The target is the translation machinery-associated protein 16 homolog of Drosophila melanogaster. Its site consists of helical segments and the loop between them, and the binder is an antibody Fv.

Target sequence: MTNLRKELEKCKHPNSRKTKALGKKARRQNNKHKVRLGHAIKSNITGEKLSWFLGQIDEGRTEPLRPQELEDLIELYFTRFDEELEQINLKQSIGKHRANQHAARKDVITMTLEKERNEFRTGGLELMNLCDPLKLKMLRDWDGSALSVQHLKLDLVSYNMLQRLKEQSKKKETSEQMET

Starting design: VH: EVQLVETGGGVVQPGRSLRLSCAASGFTFSSYGMHWVRQAPGKGLEWYAVIRFDGSWKYYARSVKGRFTISRDNSKNTLYLQMNSLRAEDTAVYYCAKDYPTEGMDVWGQGTTVTVSS VL: DVVMTQSPLSLSVTLGQPASISCRSSQSLVWTDGNTYLNWFQQRPGQSPRRLLYEVSNRDSGVPDRFSGSGSGTDFTLKISRVEADDVGVYYCMQGVRYPYTFGQGTKLEIK

This is the structural model for those sequences.
Amino acid sequence: MTNLRKELEKCKHPNSRKTKALGKKARRQNNKHKVRLGHAIKSNITGEKLSWFLGQIDEGRTEPLRPQELEDLIELYFTRFDEELEQINLKQSIGKHRANQHAARKDVITMTLEKERNEFRTGGLELMNLCDPLKLKMLRDWDGSALSVQHLKLDLVSYNMLQRLKEQSKKKETSEQMET
Amino acid sequence: EVQLVETGGGVVQPGRSLRLSCAASGFTFSSYGMHWVRQAPGKGLEWYAVIRFDGSWKYYARSVKGRFTISRDNSKNTLYLQMNSLRAEDTAVYYCAKDYPTEGMDVWGQGTTVTVSS
Amino acid sequence: DVVMTQSPLSLSVTLGQPASISCRSSQSLVWTDGNTYLNWFQQRPGQSPRRLLYEVSNRDSGVPDRFSGSGSGTDFTLKISRVEADDVGVYYCMQGVRYPYTFGQGTKLEIK
Repeated sequence: MTNLRKELEKCKHPNSRKTKALGKKARRQNNKHKVRLGHAIKSNITGEKLSWFLGQIDEGRTEPLRPQELEDLIELYFTRFDEELEQINLKQSIGKHRANQHAARKDVITMTLEKERNEFRTGGLELMNLCDPLKLKMLRDWDGSALSVQHLKLDLVSYNMLQRLKEQSKKKETSEQMET
Repeated sequence: EVQLVETGGGVVQPGRSLRLSCAASGFTFSSYGMHWVRQAPGKGLEWYAVIRFDGSWKYYARSVKGRFTISRDNSKNTLYLQMNSLRAEDTAVYYCAKDYPTEGMDVWGQGTTVTVSS
Repeated sequence: DVVMTQSPLSLSVTLGQPASISCRSSQSLVWTDGNTYLNWFQQRPGQSPRRLLYEVSNRDSGVPDRFSGSGSGTDFTLKISRVEADDVGVYYCMQGVRYPYTFGQGTKLEIK
């Protein structure tokens, strides 16, 4: 348990060779350890995602994000592989003997992004709703540890949810103008 | 034997243009990407450009983008570097190099010297 | 861009003695395929560069086995087990992980 916890805390990348090796090791153990390894890998993936979003927000900012700002940030998150994809495409194309170099990694990236975009358009991405000031404060108070990520209460943030929040902000603004 | 021979170097004034050629032999030129690398007098190596095996796609270091154009003629087994708006800091020996599929430049030419001075 | 830093920049060695050149990168040279794209080049006086090693430790054809490469991630070493007169020149490391390709500053090897 302690030895496996140390190994899991080093897993920062969901599809790395080390993460895959840890998954194989867990399957050779009992089913109880298999379930615990699965939860720890998910916590690392979630922790990396939340750290990415936190890193995009000015350290001095205390006000919550507007719904459009969060939508823009989610769209920016979907572009996080663009540099790697550009380099893969460059390296694959320069000579005839480079065909299929990095093809497996490119496929994994494509499938990951397709899944994430579909989640955003349907039931929602598992994130913290940074339009909520309490959620923003919770994310800032988070120590960045994969172990503590499970204490964060995540939300399902969808495209439709953000459109509704924009509509609510627009209606409130109009009502305040009429009262004045 | 794989061989690359650069020609077209010389002395030119700033603001002028020069075209370098690299003649290739001993390998299937049309199957490999090609690179240009330069070395200023008494300085290290600096990579500048690569071109796809069929010429359809190119990548340039930021320092030369917009001024230099890499091209190739596979029917003549020749790589080219068109250098426009030359500056004194472009003074260097210019090498062409053959792409190596696992990243690198395995065969280099002897180089051709470009001197840009007033 | 990936910055490549060599040390020492100049090295004076007695014939028959070993030589060691260090190269450090500003980011990992392990690409997503698991390969490490670090090359070493030799440039003898008055000559064009010649590749010695690719993928850290693989010698090119005709390179003597007294040349060896080692390292991982960001730290790499070229070793010459027994320096000969023909080894005089400048040695460069280069990364091939991403365009633009980048070189170290070079290490000049001289015989005492």

On the target, a helix carries Glu84, Gln87, Ile88, Leu90, Lys91, Ser93 and Ile94. The loop that follows presents Gly95, Lys96, His97, Arg98, Gln101 and His102, and Arg105 lies in the next helical segment. Residues are numbered sequentially along each chain, not by an antibody convention. All structures and outcomes described here are computed, and none is measured. Each trial is compared with the baseline, the best design up to that point.

## Trial 1

The heavy chain receives tyrosine in place of Asp99 and threonine in place of Pro101, and the light chain asparagine in place of Trp31. The variant ranks far worse than the starting design, which remains the baseline.

In the baseline's CDR-H3, Asp99 forms a salt bridge with target Arg98, while Pro101 rests against target His97. Light-chain Trp31, in CDR-L1, covers target Gln87, Ile88, Lys91 and His102. The variant cannot be placed reliably on the target. Removing a complementary charge and a broad aromatic surface is plausibly costly, but the edits cannot be judged separately.

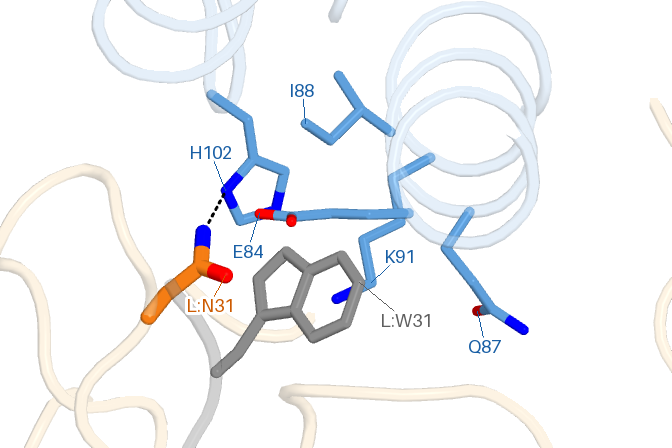
Asparagine (orange) in place of light-chain Trp31 (gray), with target Glu84, Gln87, Ile88, Lys91 and His102 in blue. Throughout, dashed lines are the polar contacts of just the one model drawn; only those that persist from model to model count as bonds in the text.

## Trial 2

Tryptophan in place of heavy-chain Pro101, with serine in place of light-chain Asp33, gives a poorer predicted binder. Neither edit is kept.

Besides touching target His97, the baseline proline hydrogen-bonds through its backbone to target Arg98, and the aspartate lies against target His102. No dependable model of the new complex emerges. A bulky tryptophan may disturb a loop shape that proline supports, though losing an acidic residue beside this basic site could also matter.

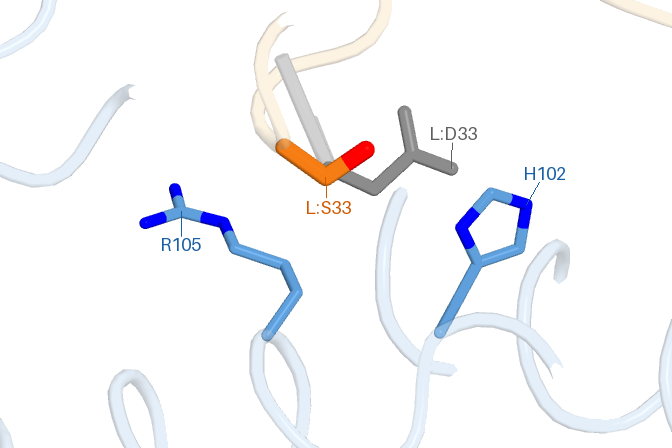
Serine in place of light-chain Asp33 near target His102 and Arg105, with the old binder overlaid on the new pose.

## Trial 3

This trial puts phenylalanine in place of heavy-chain Ser31, tyrosine in place of light-chain Trp31 and serine in place of light-chain Asp33. It ranks worse, and the baseline stands.

Heavy-chain Ser31, in CDR-H1, sits against target Lys96, and their backbones share a hydrogen bond. The original light-chain residues both touch target His102. The variant's binding geometry is uncertain, so contacts cannot explain the result. The Asp33 edit recurs from trial 2, which casts suspicion on it without isolating it.

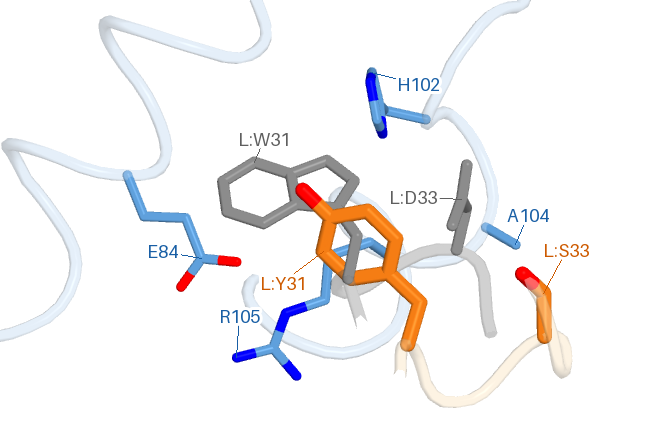
Tyrosine in place of light-chain Trp31 and serine in place of light-chain Asp33 near target Glu84, His102, Ala104 and Arg105, with the old binder overlaid on the new pose.

## Trial 4

The edits are leucine in place of heavy-chain Tyr100, phenylalanine in place of light-chain Trp31 and threonine in place of light-chain Val97. Together they make a better predicted binder, which becomes the baseline.

Heavy-chain Leu100 keeps the backbone hydrogen bond to target Arg98, and light-chain Thr97 keeps that to target Lys91. Such bonds can survive a change of side chain. Light-chain Phe31 still covers target Gln87, Ile88, Lys91 and His102, but lacks tryptophan's ring nitrogen and its hydrogen bond to His102. That bond therefore appears dispensable. The contacts do not reveal which edit brings the gain.

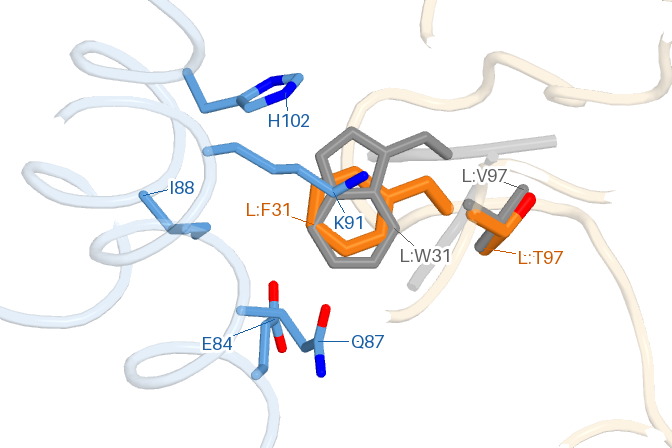
Phenylalanine in place of light-chain Trp31 and threonine in place of light-chain Val97, with target Glu84, Gln87, Ile88, Lys91 and His102.

## Trial 5

With arginine in place of light-chain Phe31, the design is a far poorer predicted binder, and phenylalanine stays.

This single edit shows that the position is sensitive, although it yields no trustworthy arrangement of the complex. The baseline ring lies on a patch that includes target Ile88 and Lys91. Arginine probably fits that surface badly, and would bring positive charge close to the lysine.

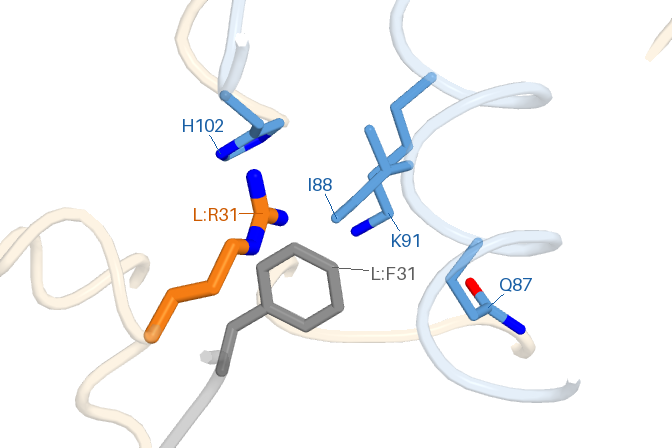
Arginine in place of light-chain Phe31, with target Gln87, Ile88, Lys91 and His102.

## Trial 6

Serine in place of heavy-chain Gly33 accompanies two reversions, tyrosine in place of heavy-chain Leu100 and tryptophan in place of light-chain Phe31. The combination ranks far worse and is dropped.

In the baseline, heavy-chain Gly33 hydrogen-bonds to target Ile94, backbone to backbone. The variant has no reliable placement, whereas the starting design forms a defined interface with both restored residues. The serine is thus the likeliest cause, perhaps because such a close approach leaves no room for a side chain, but it is not tested alone.

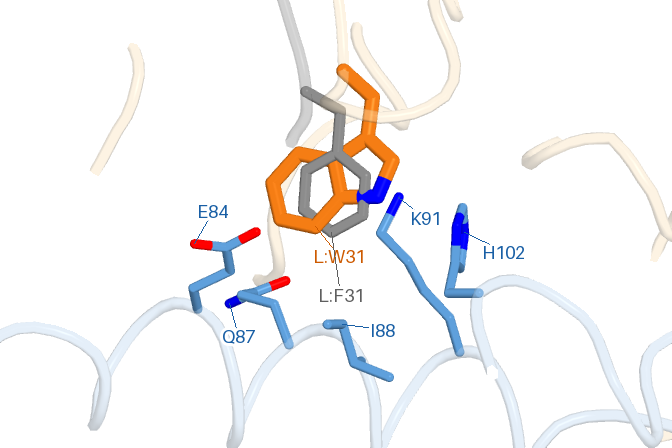
Tryptophan in place of light-chain Phe31, with target Glu84, Gln87, Ile88, Lys91 and His102.

## Trial 7

Glutamine in place of light-chain Tyr99 leaves the ranking about the same, and the baseline keeps tyrosine.

Either residue at this CDR-L3 position touches target Leu90 and bonds through its backbone to target Gln87, so the aromatic ring seems unnecessary. Elsewhere, light-chain Arg98 gains a salt bridge with target Glu83, while heavy-chain Tyr32 loses its hydrogen bond to target His97 and heavy-chain Arg52 its packing against target Ser93 and Ile94. These shifts may offset one another.

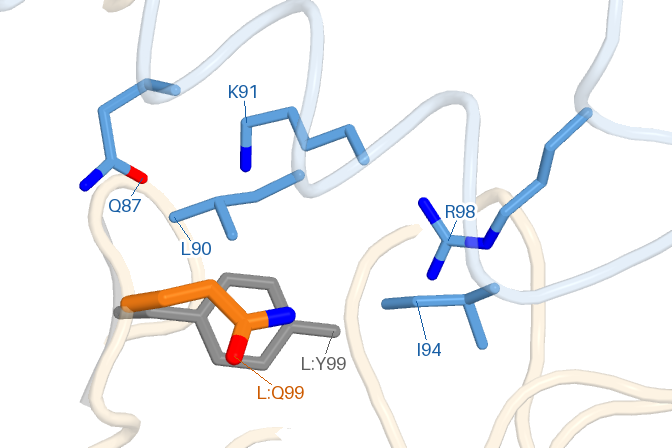
Glutamine in place of light-chain Tyr99, with target Gln87, Leu90, Lys91, Ile94 and Arg98.

## Trial 8

Serine in place of heavy-chain Arg52 ranks better and is carried forward.

The arginine, in CDR-H2, lies against target Ser93 and Ile94 and hydrogen-bonds to the Ser93 backbone. Serine retains only the Ile94 contact, and heavy-chain Tyr32 also disengages from target His97. Added contacts therefore do not account for the gain. A small neutral residue may relieve crowding, or ease repulsion from a target stretch rich in lysine and arginine.

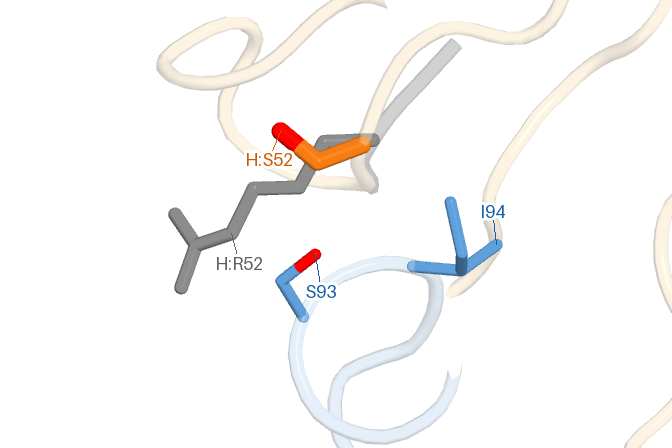
Serine in place of heavy-chain Arg52, with target Ser93 and Ile94.

## Trial 9

Putting tyrosine in place of heavy-chain Glu103 produces a poorer predicted binder, so the baseline is unchanged.

The glutamate, in CDR-H3, forms salt bridges with target Lys91 and Arg98. Tyrosine still touches Lys91 and adds hydrogen bonds to target Gln101 and His102, but the charge pairing disappears, as does the backbone bond from heavy-chain Leu100 to target Arg98. Neutral hydrogen bonds apparently cannot replace a carboxylate between these basic residues.

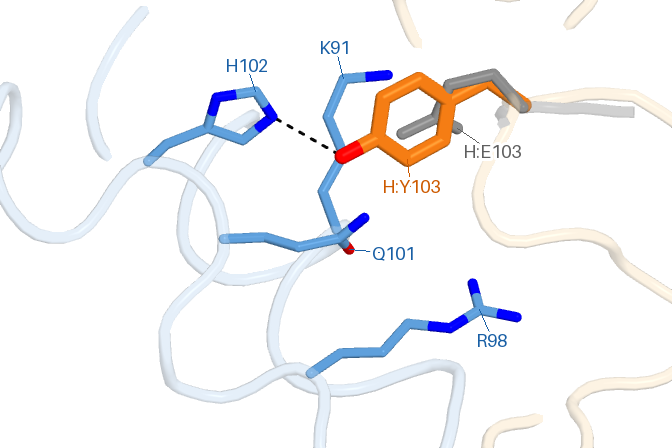
Tyrosine in place of heavy-chain Glu103, with target Lys91, Arg98, Gln101 and His102.

## Trial 10

The light chain takes serine in place of Tyr37 and tyrosine in place of Arg98. The result ranks roughly level with the baseline and is not adopted.

Light-chain Tyr37 only grazes target His102, and serine makes no lasting contact. Light-chain Tyr98 meets target Gln87 as the arginine does. Heavy-chain contacts rearrange around target His97, Arg98 and Gln101, and light-chain Phe31 loses touch with target Lys91. Neither replaced side chain appears essential.

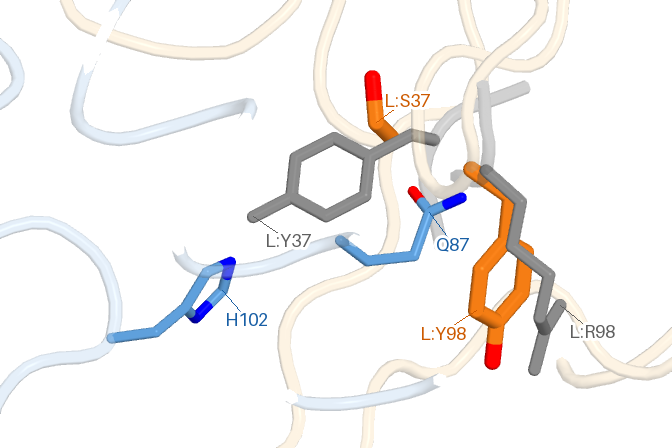
Tyrosine in place of light-chain Arg98 and serine in place of light-chain Tyr37, with target Gln87 and His102.

## Trial 11

Tryptophan in place of heavy-chain Phe53 and threonine in place of light-chain Tyr37 give a comparable predicted binder. The baseline is retained.

Like phenylalanine, the tryptophan lies over target Gly95 and Lys96 and shares a backbone hydrogen bond with target Ile94, so the larger ring finds no new partner. The threonine has no persistent contact. Heavy-chain Tyr32 and Pro101 gain contact with target His97, while light-chain Phe31 and Asp33 lose some packing, possibly an even exchange.

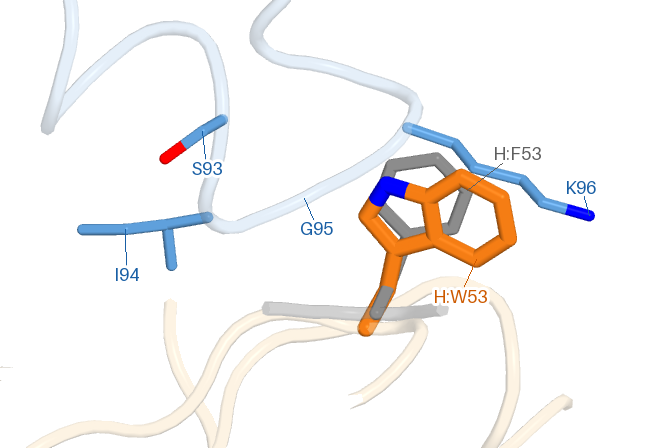
Tryptophan in place of heavy-chain Phe53, with target Ser93, Ile94, Gly95 and Lys96.

## Trial 12

The heavy chain receives tyrosine in place of Phe53 and asparagine in place of Trp57. This pair ranks better, and both edits enter the baseline.

Tyr53 preserves the ring contact with target Gly95 and Lys96 and the backbone bond to target Ile94. Asn57 trades tryptophan's contact with target Leu90 for a hydrogen bond to target Ser93, while heavy-chain Tyr59 and light-chain Tyr99 still cover Leu90. The new polar contact is a plausible contributor, but the gain can be assigned only to the pair.

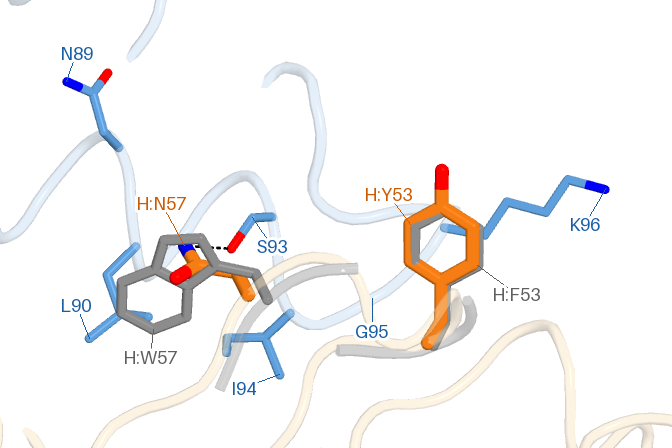
Tyrosine in place of heavy-chain Phe53 and asparagine in place of heavy-chain Trp57, with target Asn89, Leu90 and Ser93 through Lys96.

## Trial 13

This trial combines tyrosine in place of heavy-chain Ile51, aspartate in place of heavy-chain Tyr53 and lysine in place of light-chain Thr32. The variant is a poorer predicted binder and is set aside.

Heavy-chain position 51 hardly reaches target Ile94 with either residue. Heavy-chain Asp53 hydrogen-bonds to the backbone of target Lys96 but gives up the ring's packing against that residue. Light-chain Lys32 loses threonine's hydrogen bond to target Glu84 and places positive charge near target Arg105, and neighbouring light-chain Phe31 loses contact with target Gln87 and Lys91. Reduced packing and repulsion may together outweigh the hydrogen bonds gained.

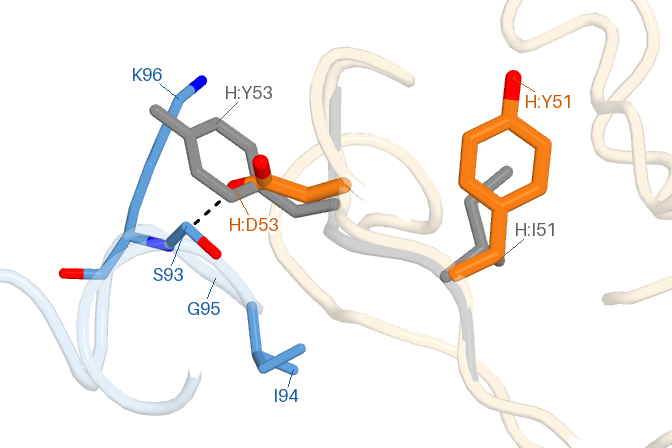
Aspartate in place of heavy-chain Tyr53 and tyrosine in place of heavy-chain Ile51 near target Ser93 through Lys96, with the old binder overlaid on the new pose.

## Trial 14

With isoleucine in place of heavy-chain Gly33, tryptophan in place of heavy-chain Tyr59 and glutamine in place of light-chain Tyr99, the design ranks far worse. None of the edits is kept.

In the baseline, the glycine bonds to the backbone of target Ile94 and both tyrosines touch target Leu90. The new complex is too uncertain to interpret. Glutamine alone is neutral on the baseline of trial 7, and trial 6 also replaces Gly33 with a large loss. Crowding there is again a reasonable inference, although disruption around Leu90 cannot be excluded.

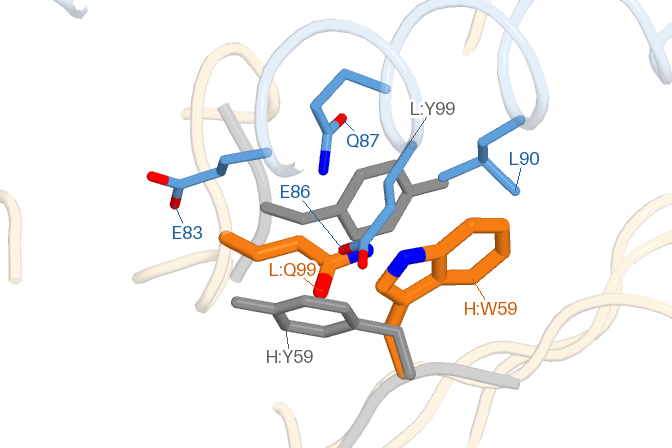
Glutamine in place of light-chain Tyr99 and tryptophan in place of heavy-chain Tyr59 near target Glu83, Glu86, Gln87 and Leu90, with the old binder overlaid on the new pose.

## The best design and what the predictions favor

The design from trial 12 ranks best overall. It is a far better predicted binder than the start, with an interface modelled at moderate confidence. It carries heavy-chain Ser52, Tyr53, Asn57 and Leu100, and light-chain Phe31 and Thr97.

Final design: VH: EVQLVETGGGVVQPGRSLRLSCAASGFTFSSYGMHWVRQAPGKGLEWYAVISYDGSNKYYARSVKGRFTISRDNSKNTLYLQMNSLRAEDTAVYYCAKDLPTEGMDVWGQGTTVTVSS VL: DVVMTQSPLSLSVTLGQPASISCRSSQSLVFTDGNTYLNWFQQRPGQSPRRLLYEVSNRDSGVPDRFSGSGSGTDFTLKISRVEADDVGVYYCMQGTRYPYTFGQGTKLEIK

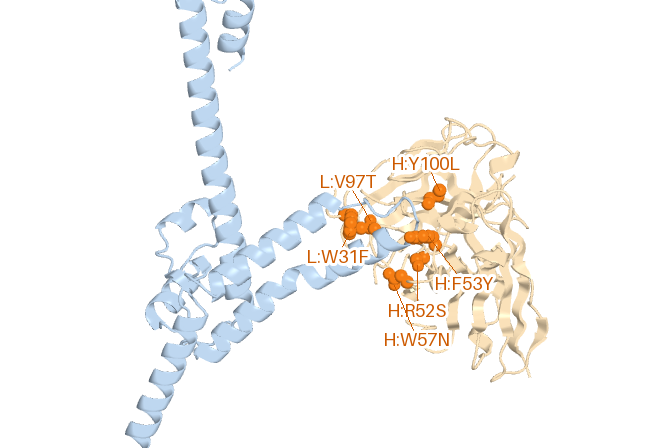
The whole final complex, with the target in pale blue, the binder in pale orange and side chains that differ from the start as orange spheres.

The predictions favor acidic side chains facing target Lys91 and Arg98. Heavy-chain Glu103 has direct support, while heavy-chain Asp99 is tested only in combination. They also favor a hydrophobic ring such as phenylalanine at light-chain position 31, against target Gln87, Ile88, Lys91 and His102. Along target Ser93 to Lys96, the preferred heavy chain has glycine at 33, a small neutral residue at 52 and an aromatic ring at 53, accompanied by asparagine at 57, with Tyr59 covering target Leu90. Light-chain positions 37, 98 and 99 tolerate the replacements tried.

The predictions disfavor arginine at light-chain position 31 or heavy-chain position 52, and loss of the charge on heavy-chain Glu103. On the weaker evidence of combined edits, they also argue against a side chain at heavy-chain position 33, replacement of heavy-chain Pro101 or light-chain Asp33, and lysine beside target Arg105.